Walking a helical minibinder across a rhodanese domain

The target is a rhodanese domain-containing protein from the fungus Rhizopus, and the binder is an 89-residue minibinder.

Target sequence: MSSQRILSGILSRYPRATSLQKATCPNAIQPFLVSSVRGYSTKQPFKVVDFHGIQQLIKSSSNKDYVLLDVREGGEVADGYIPTAKNVPLTEFEYAWRLSDKDFKEFYGFDKPKKSDKIIAYCLKGIRSTTAAEYLSDLGYTNIENYVGSYDDYIRKL

Starting binder sequence: QYPFDFERRLERMARGVEARFRDPGAFDAFFRQLVLPRLRNQDQIERFLLRMYERFRGRRGYREVMRRLFRQLGYPEEAFEEFMRAMEQ

Predicted complex (target, then binder):
């Protein structure tokens, strides 16, 4: 711990400029404006999976046949997750899905899904996972399902 | 195996930085979108900087990597210089 004590002492004497969080967007209209244009397209409901559907997938399917995608933050996942789930926080989506297949696997610990692979998104209460599903659909993923009850429902029904 | 703790995430961040340190644009994007949001408190920032120092020390250009990391975290040049002096003694 001596190296961390040295660093801690140094950093406590130098205030951080937090302007990196304000990094000037180059000309770009905010990403949400692009999403607003998307919001006027057809709103097609994703296939919904319920608790029993999740249980069947876990018990009867190979992990290769689907990706159960937890889009919560890593701290939430550390407290518990649905068996077989892989985590990509929704807040990382704009960068994560642009990674090469090699870099994605290295960073997230699983193979980047192919566009036709079955992906089932969930979060805590189904709101973030709905956004995640819409994002993936926009990227060309064609086999997306949403566990709307999500982790809250899963834990309640165990 | 699903990664649940900061140490595993720290190693993945370190690999991501290593893969991108020669491309400033890719480095800045990776850091802003995947590294910075995961550094949620001072302890995590300190552990990140030390892991990067250990990983890059002895490599060509490691001082510039460390300088860029300090700058991206919002520290002034003086903090970087003082750290390097302390660690290189």
């Amino acid at each position: 711990m001596s190296s961390q004590r040295i660093l801690s002492g140094i950093l406590s004497r130098y205030p951080r400029a937090t302007s990196l969080q304000k990094a000037t967007c180059p000309n770009a209209i905010q990403p949400f404006l692009v999403s607003s244009v998307r919001g006027y397209s057809t709103k097609q409901p994703f296939k919904v999976v319920d608790f029993h559907g999740i249980q069947q997938l876990i018990k009867s399917s190979s992990n290769k046949d689907y990706v159960l995608l937890d889009v919560r933050e890593g701290g939430e996942v550390a407290d518990g997750y649905i068996p077989t789930a892989k985590n990509v926080p929704l807040t990382e989506f704009e960068y994560a899905w642009r990674l090469s297949d090699k870099d994605f696997k290295e960073f997230y610990g699983f193979d980047k899904p192919k566009k036709s692979d079955k992906i089932i998104a969930y979060c805590l209460k189904g709101i973030r996972s709905t956004t995640a599903a819409e994002y993936l659909s926009d990227l060309g993923y064609t086999n997306i399902e949403n566990y709307v009850g999500s982790y809250d429902d899963y834990i309640r029904k165990l | 195996q699903y990664p649940f703790d900061f140490e595993r995430r720290l190693e993945r961040m370190a690999r991501g930085v290593e893969a991108r340190f020669r491309d400033p644009g890719a480095f800045d994007a990776f850091f802003r979108q995947l590294v910075l949001p995961r550094l949620r408190n001072q302890d995590q920032i300190e552990r990140f900087l030390l892991r990067m120092y250990e990983r890059f020390r002895g490599r060509r250009g490691y001082r510039e990597v460390m300088r860029r990391l300090f700058r991206q975290l919002g520290y002034p040049e003086e903090a970087f210089e003082e750290f390097m002096r302390a660690m290189e003694q």

All the structures and all the changes in binding described here were computed, not measured.

The first variant combined four edits to the starting binder: Leu34Ala + Leu50Met + Pro76Ala + Ala79Ser. Modeling suggested that, upon these edits, the binder lost affinity for the target. Leu34 lies in helix 2, Leu50 in helix 3, Pro76 in a loop and Ala79 in helix 5. Neither the starting design nor the variant was placed on the target with any confidence, so there were no trustworthy contacts to compare, and the four edits cannot be told apart. The starting design stayed the best so far.

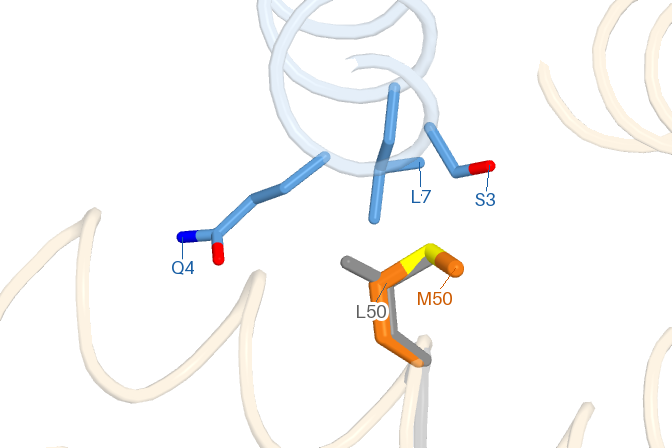
Leu50Met, with the old side chain gray, the new one orange and target residues Ser3, Gln4 and Leu7 blue; the old binder is laid onto the new pose. Only one of the repeated predictions is pictured each time, with dashes for its possible hydrogen bonds; some don't hold up in repeat predictions, and the text doesn't count them.

Next, Arg20Lys + Glu46Lys + Leu49Asn + Phe83Met were made in that same starting design. Scoring this variant suggested poorer predicted binding to the target. Arg20 sits in helix 1, Glu46 and Leu49 in helix 3, and Phe83 in helix 5. Two of the edits changed the chemistry sharply: Glu46Lys reversed a charge, and Leu49Asn replaced a greasy side chain with a polar one. With no reliable pose before or after, the contacts could not show which mattered. The variant was set aside.

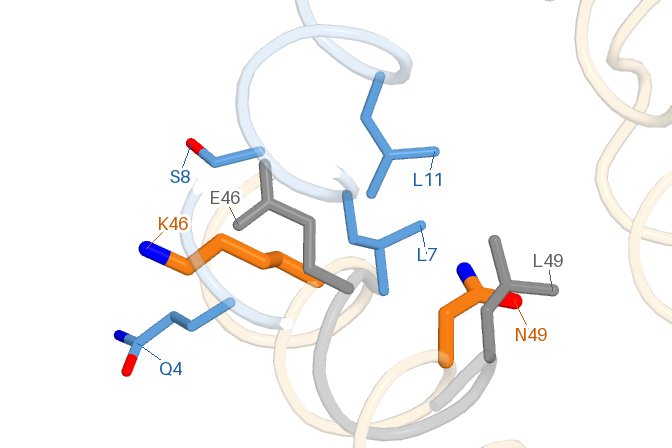
Glu46Lys and Leu49Asn, with target residues Gln4, Leu7, Ser8 and Leu11.

The third variant paired Arg12Tyr, in helix 1, with Tyr75Gln, in the loop before helix 5. Should both be made, recognition of the target is predicted to deteriorate. One edit exchanged a positive charge for an aromatic ring, and the other exchanged an aromatic ring for a polar amide. Again neither pose could be trusted, so the loss had no explanation in the contacts. The starting design was kept.

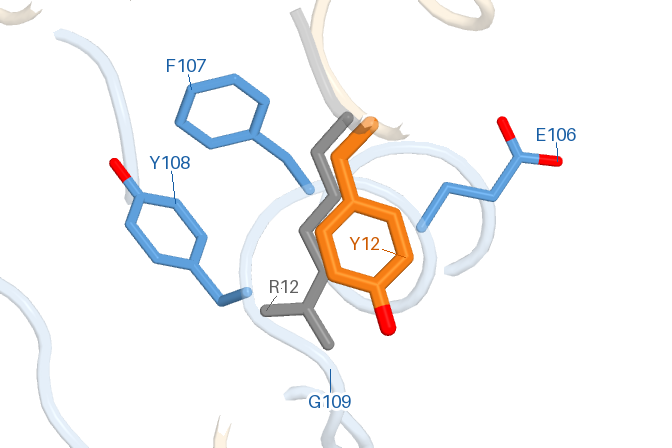
Arg12Tyr, with target residues Glu106, Phe107, Tyr108 and Gly109.

Arg9Glu + Leu34Val + Tyr75Phe came next. The way I see it, this combination was a non-event for predicted binding. Arg9 is in helix 1. Its edit reversed a charge, whereas the other two were gentle: valine is a slightly smaller greasy side chain than leucine, and phenylalanine is tyrosine without its hydroxyl. A level result for the group does not prove each edit neutral, since a gain could hide a loss, and there was still no dependable pose. The starting design remained the best.

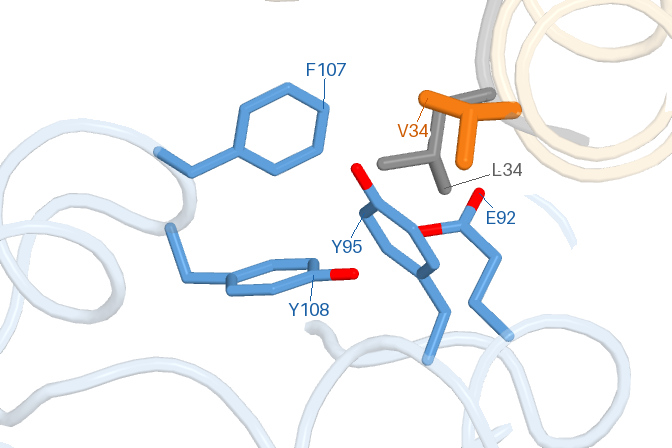
Leu34Val, with target residues Glu92, Tyr95, Phe107 and Tyr108.

The following variant carried Ala29Glu, in helix 2, and Met87Phe, near the end of helix 5. With both edits, the association of this binder with the target seemed to improve, by prediction. This time the model placed the binder with confidence. Phe87 lay against Ser3, Ile6 and Leu7 of the target's first helix, while Glu29 had no lasting contact. A broad aromatic ring plausibly suits that largely greasy patch, but the edits came together, so the gain cannot be assigned to either. Both were carried forward in the new best design so far.

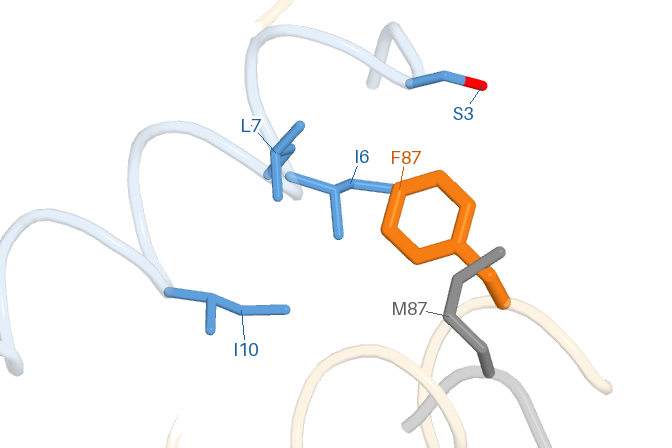
Met87Phe, with target residues Ser3, Ile6, Leu7 and Ile10.

Gly16Leu was then made alone, in helix 1. It seemed that the Gly16Leu variant would bind the target far more strongly than the best design so far, a large predicted gain. Gly16 had offered no side chain and made no steady contact. Leu16 settled against the target's Asp103, Glu106 and Phe107. Nearby, the binder's Arg15 gained a salt bridge with Glu106, its Glu29 gained one with Arg98, and its Tyr2 came to rest on Val77. Some contacts went the other way: Phe4 left Asn87, and Arg12 left Phe107 and Tyr108. The likely reason for the gain is that leucine supplied greasy surface where there had been none. Gly16Leu was kept.

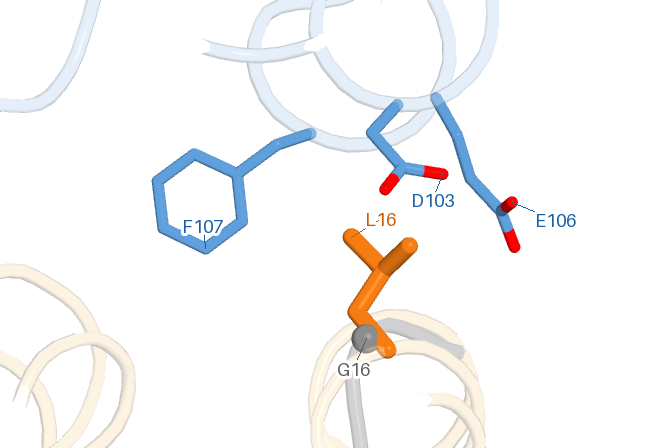
Gly16Leu, with target residues Asp103, Glu106 and Phe107.

To that design were added Tyr2Pro, in the loop at the start of the chain, Val17Leu, in helix 1, and Gln33Ala, in helix 2. Modeling suggested that, upon these edits, the binder gained affinity for the target. The contacts do not say why. Tyr2 had rested on Val77, and Pro2 lost that contact. Residue 17 had no steady contact either way, and Ala33 kept the packing on Tyr95 that Gln33 had made. The three edits were carried forward together, without knowing which helped.

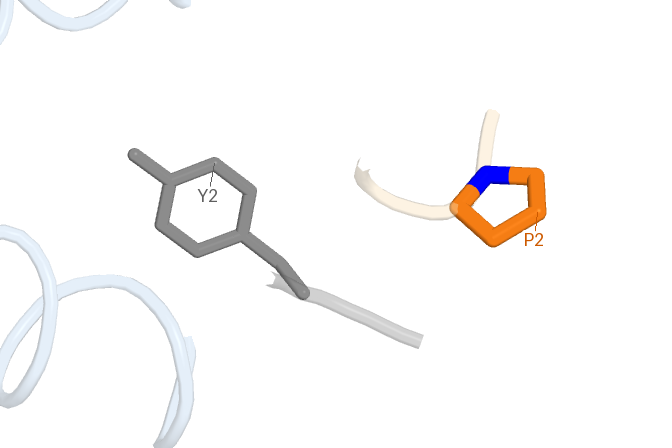
Tyr2Pro, with the old binder laid onto the new pose; no target residue is close enough to be drawn.

Three neighbors in helix 2 were then changed at once: Glu29Gln + Phe30Gly + Leu34Lys. Scoring this variant suggested much poorer predicted binding to the target. Before, Glu29 had packed on Tyr95 and formed a salt bridge with Arg98, Phe30 had packed on Tyr95, Leu99 and Phe107, and Leu34 had packed on Glu92, Tyr95 and Phe107. Afterward none of the three kept a steady contact, and the whole binder shifted on the target. Arg15 lost its salt bridge with Glu106, and Leu16 lost Asp103 and Glu106. Probably the helix could not hold its place once its greasy side chains gave way to a bare glycine and a charged lysine. The edits were dropped.

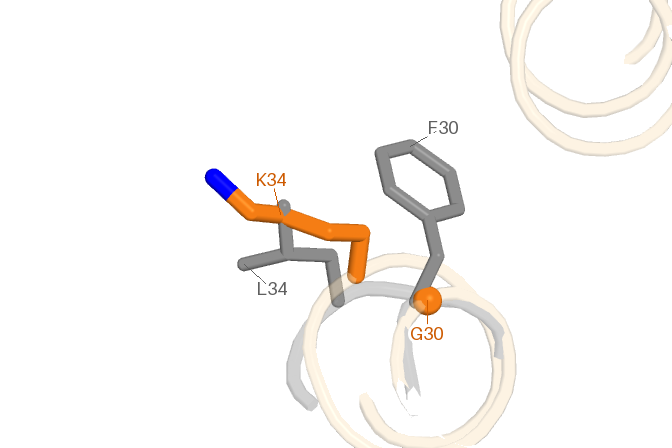
Leu34Lys and Phe30Gly, with the old binder laid onto the new pose; no target residue is close enough to be drawn.

Leu34Met tested the same helix 2 position alone. Should it be made, recognition of the target is predicted to deteriorate. Met34 still packed on Tyr95 and Phe107 and added Tyr108, but it lost Glu92, and neighboring Phe30 lost Leu99. Both side chains are greasy, so the difference may lie in methionine's longer, more flexible shape. Leu34 was retained.

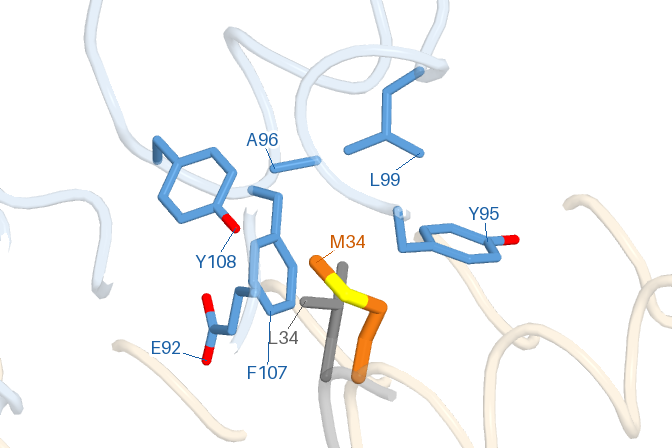
Leu34Met, with target residues Glu92, Tyr95, Ala96, Leu99, Phe107 and Tyr108.

Arg47Gln, in helix 3, was another single edit. The way I see it, this was a non-event for predicted binding. Arginine and glutamine alike only grazed the target's Gln4, so the positive charge probably had no important partner there. The best design so far kept Arg47.

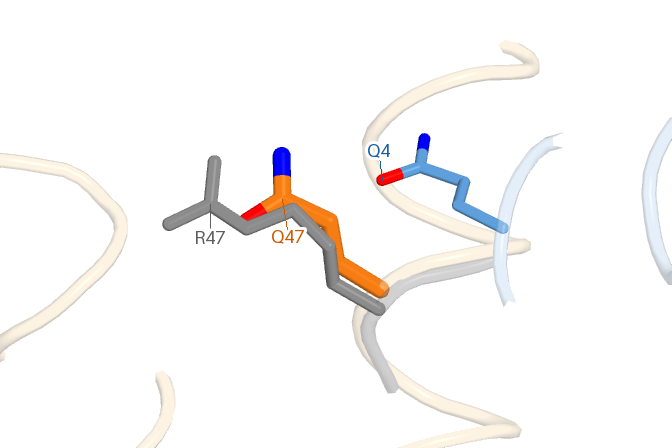
Arg47Gln, with target residue Gln4.

Glu29Arg + Leu36Met + Glu82Asp + Phe87Tyr were combined next. With them, the association of this binder with the target seemed to deteriorate, by prediction. In helix 2, Arg29 gave up the salt bridge with Arg98 and kept only a light touch on Tyr95, while Met36 lost a slight contact with Gln21. In helix 5, Asp82 held the salt bridge with Arg13 and the hydrogen bond to Tyr14, but no longer packed on Ile10. Tyr87 kept its packing and even added hydrogen bonds to the backbone of Ser3 and Leu7. Elsewhere, Ile45 lost Arg16. Like charges at Arg29 and Arg98 are a plausible cost, though not an isolated one. None of the edits was kept.

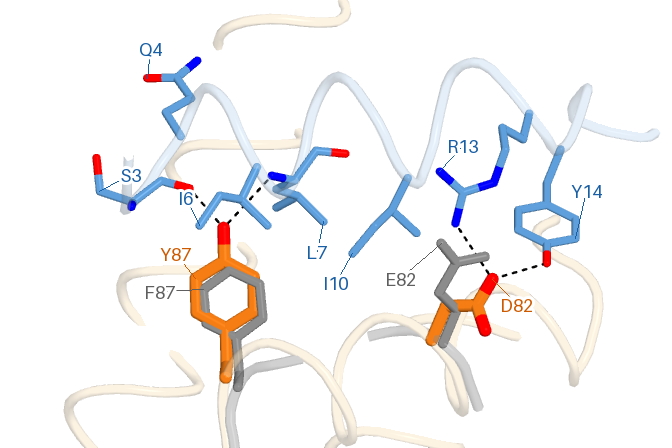
Phe87Tyr and Glu82Asp, with target residues Ser3, Gln4, Ile6, Leu7, Ile10, Arg13 and Tyr14.

Gln72Lys changed one residue in helix 4. It seemed that the Gln72Lys variant would bind the target about as strongly as the best design so far. Neither side chain had a steady contact with the target, which fits a level prediction. Gln72 stayed.

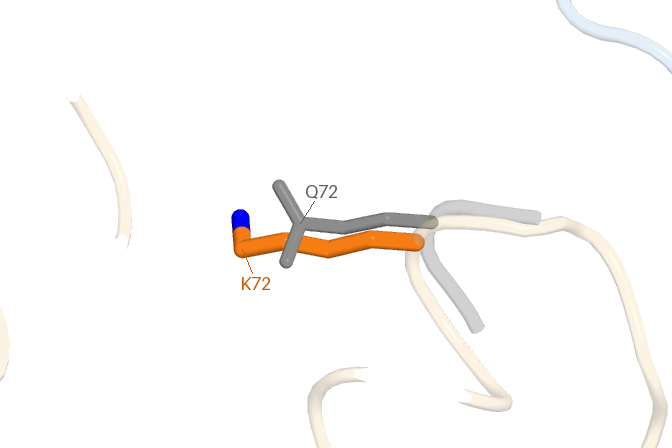
Gln72Lys, where no target residue is close enough to be drawn.

Glu29Val + Leu36Ala, in helix 2, were joined by Phe83His, in helix 5. Modeling suggested that, upon these edits, the binder lost affinity for the target. Val29 still packed on Tyr95 but, being uncharged, could not form the salt bridge with Arg98. Ala36 lost the slight contact with Gln21, while His83 still packed on Leu7. Phe30 also lost Tyr95 and Leu99, and Ile45 lost Arg16. The missing salt bridge may have contributed, but the edits were not separated. The best design so far was unchanged.

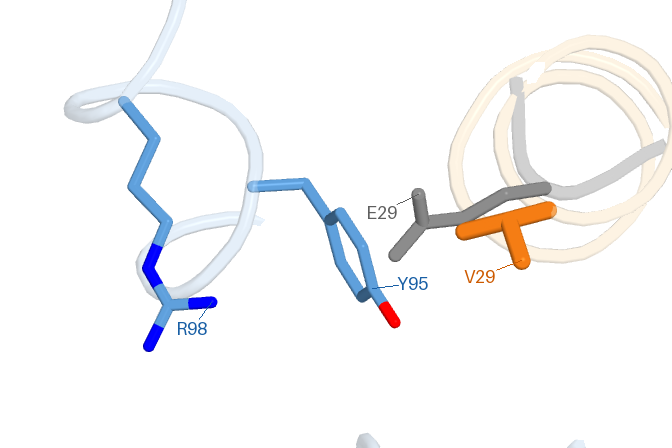
Glu29Val, with target residues Tyr95 and Arg98.

Met84Leu, in helix 5, was made alone. Scoring it suggested unchanged predicted binding to the target. Both side chains are greasy, and neither touched the target steadily, so little difference would be expected. Met84 was kept.

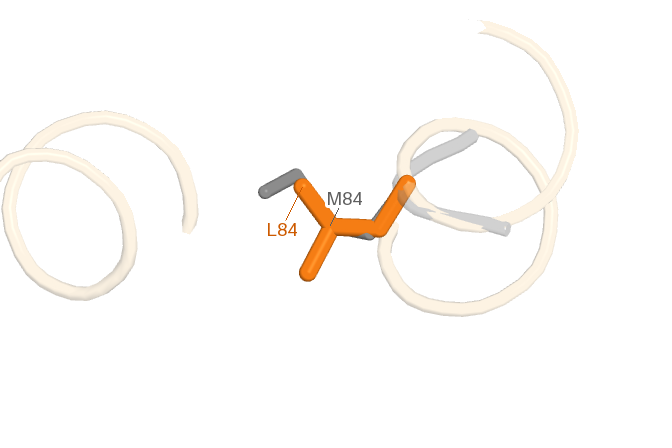
Met84Leu, where no target residue is close enough to be drawn.

The next variant brought together Arg8Glu + Arg9Leu, in helix 1, Pro24Ser, in helix 2, and Arg40Lys, in a loop. Should all four be made, recognition of the target is predicted to improve. None of the original residues had a steady contact. Leu9 now packed on Phe107, a natural match of greasy surfaces, and Lys40 lightly touched Glu73. Glu8 and Ser24 remained without steady contacts. Pro3 gained Ala78, and Phe4 gained Tyr108 and Gly109. Leu9 is the most visible change, but the credit belongs to the group. All four edits were carried forward.

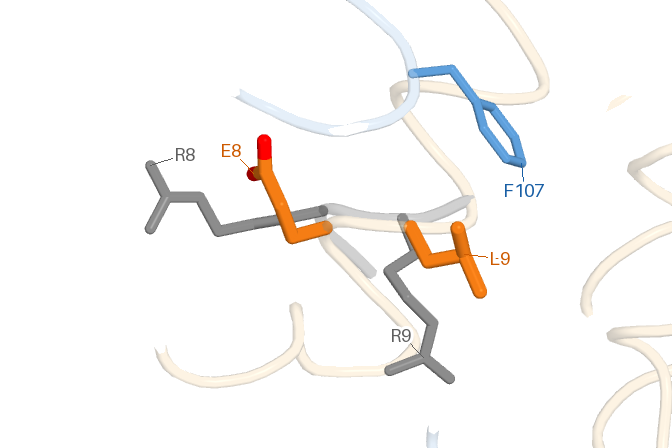
Arg9Leu and Arg8Glu, with target residue Phe107.

Asp43Leu was then made in helix 3. The way I see it, it was a non-event for predicted binding. Asp43 had made a hydrogen bond to Gln4, and Leu43 merely brushed it. Glu46 also lost its packing on Gln4, and Leu49 lost Leu7. The contacts alone would suggest a loss, so they do not explain the level result. Asp43 was retained.

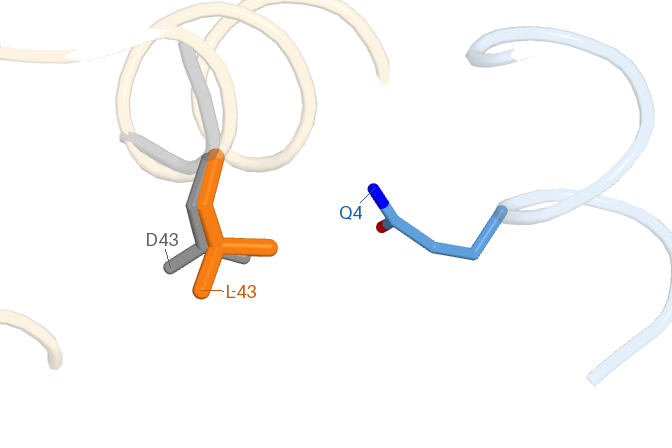
Asp43Leu, with target residue Gln4.

The overall best was therefore the design carrying Arg8Glu, Arg9Leu, Pro24Ser and Arg40Lys on top of the earlier gains. It was predicted to bind far better than the starting design, in a confident pose.

Final binder sequence: QPPFDFEELLERMARLLEARFRDSGAFDEFFRALVLPRLKNQDQIERFLLRMYERFRGRRGYREVMRRLFRQLGYPEEAFEEFMRAFEQ

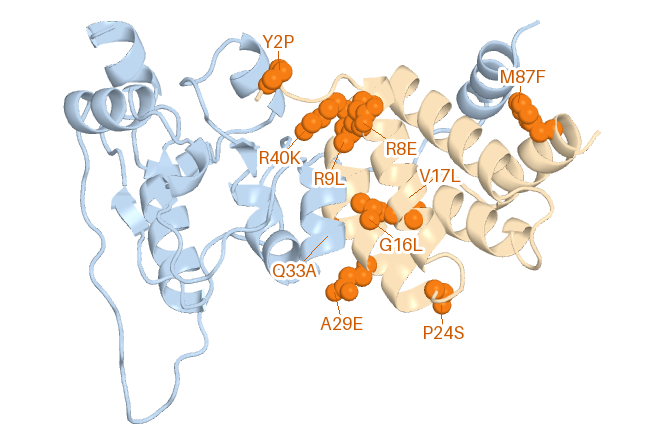
The whole final complex, with the target pale blue, the binder pale orange and the side chains that differ from the start as orange spheres.

What does this target want from a binder? The predictions favor greasy side chains at three places. Leu16 has the clearest support, having been tested alone, and it rests beside Phe107. In helix 2, Phe30 and Leu34 cover Tyr95 and Phe107; methionine alone at 34 was predicted to be worse, and glycine at 30 with lysine at 34 belonged to the worst-faring group. In helices 3 and 5, Leu49, Leu50, Phe83 and Phe87 meet the target's first helix around Leu7, though their edits were only ever tested in groups.

The predictions also favor matching charges. Arg15 and Arg20 pair with the target's Glu106 and Asp103, and Arg38 with Glu92. In return, Glu29 and Glu82 pair with Arg98 and Arg13. Glutamine, arginine and valine at 29 each appeared in a variant predicted to be worse, always alongside other edits, so keeping glutamate there is sensible but not proven. Best avoided are bare or charged residues in the greasy part of helix 2, and a positive charge facing Arg98. Positions 47, 72 and 84 look tolerant of the single edits tried, as does 43, despite its lost hydrogen bond.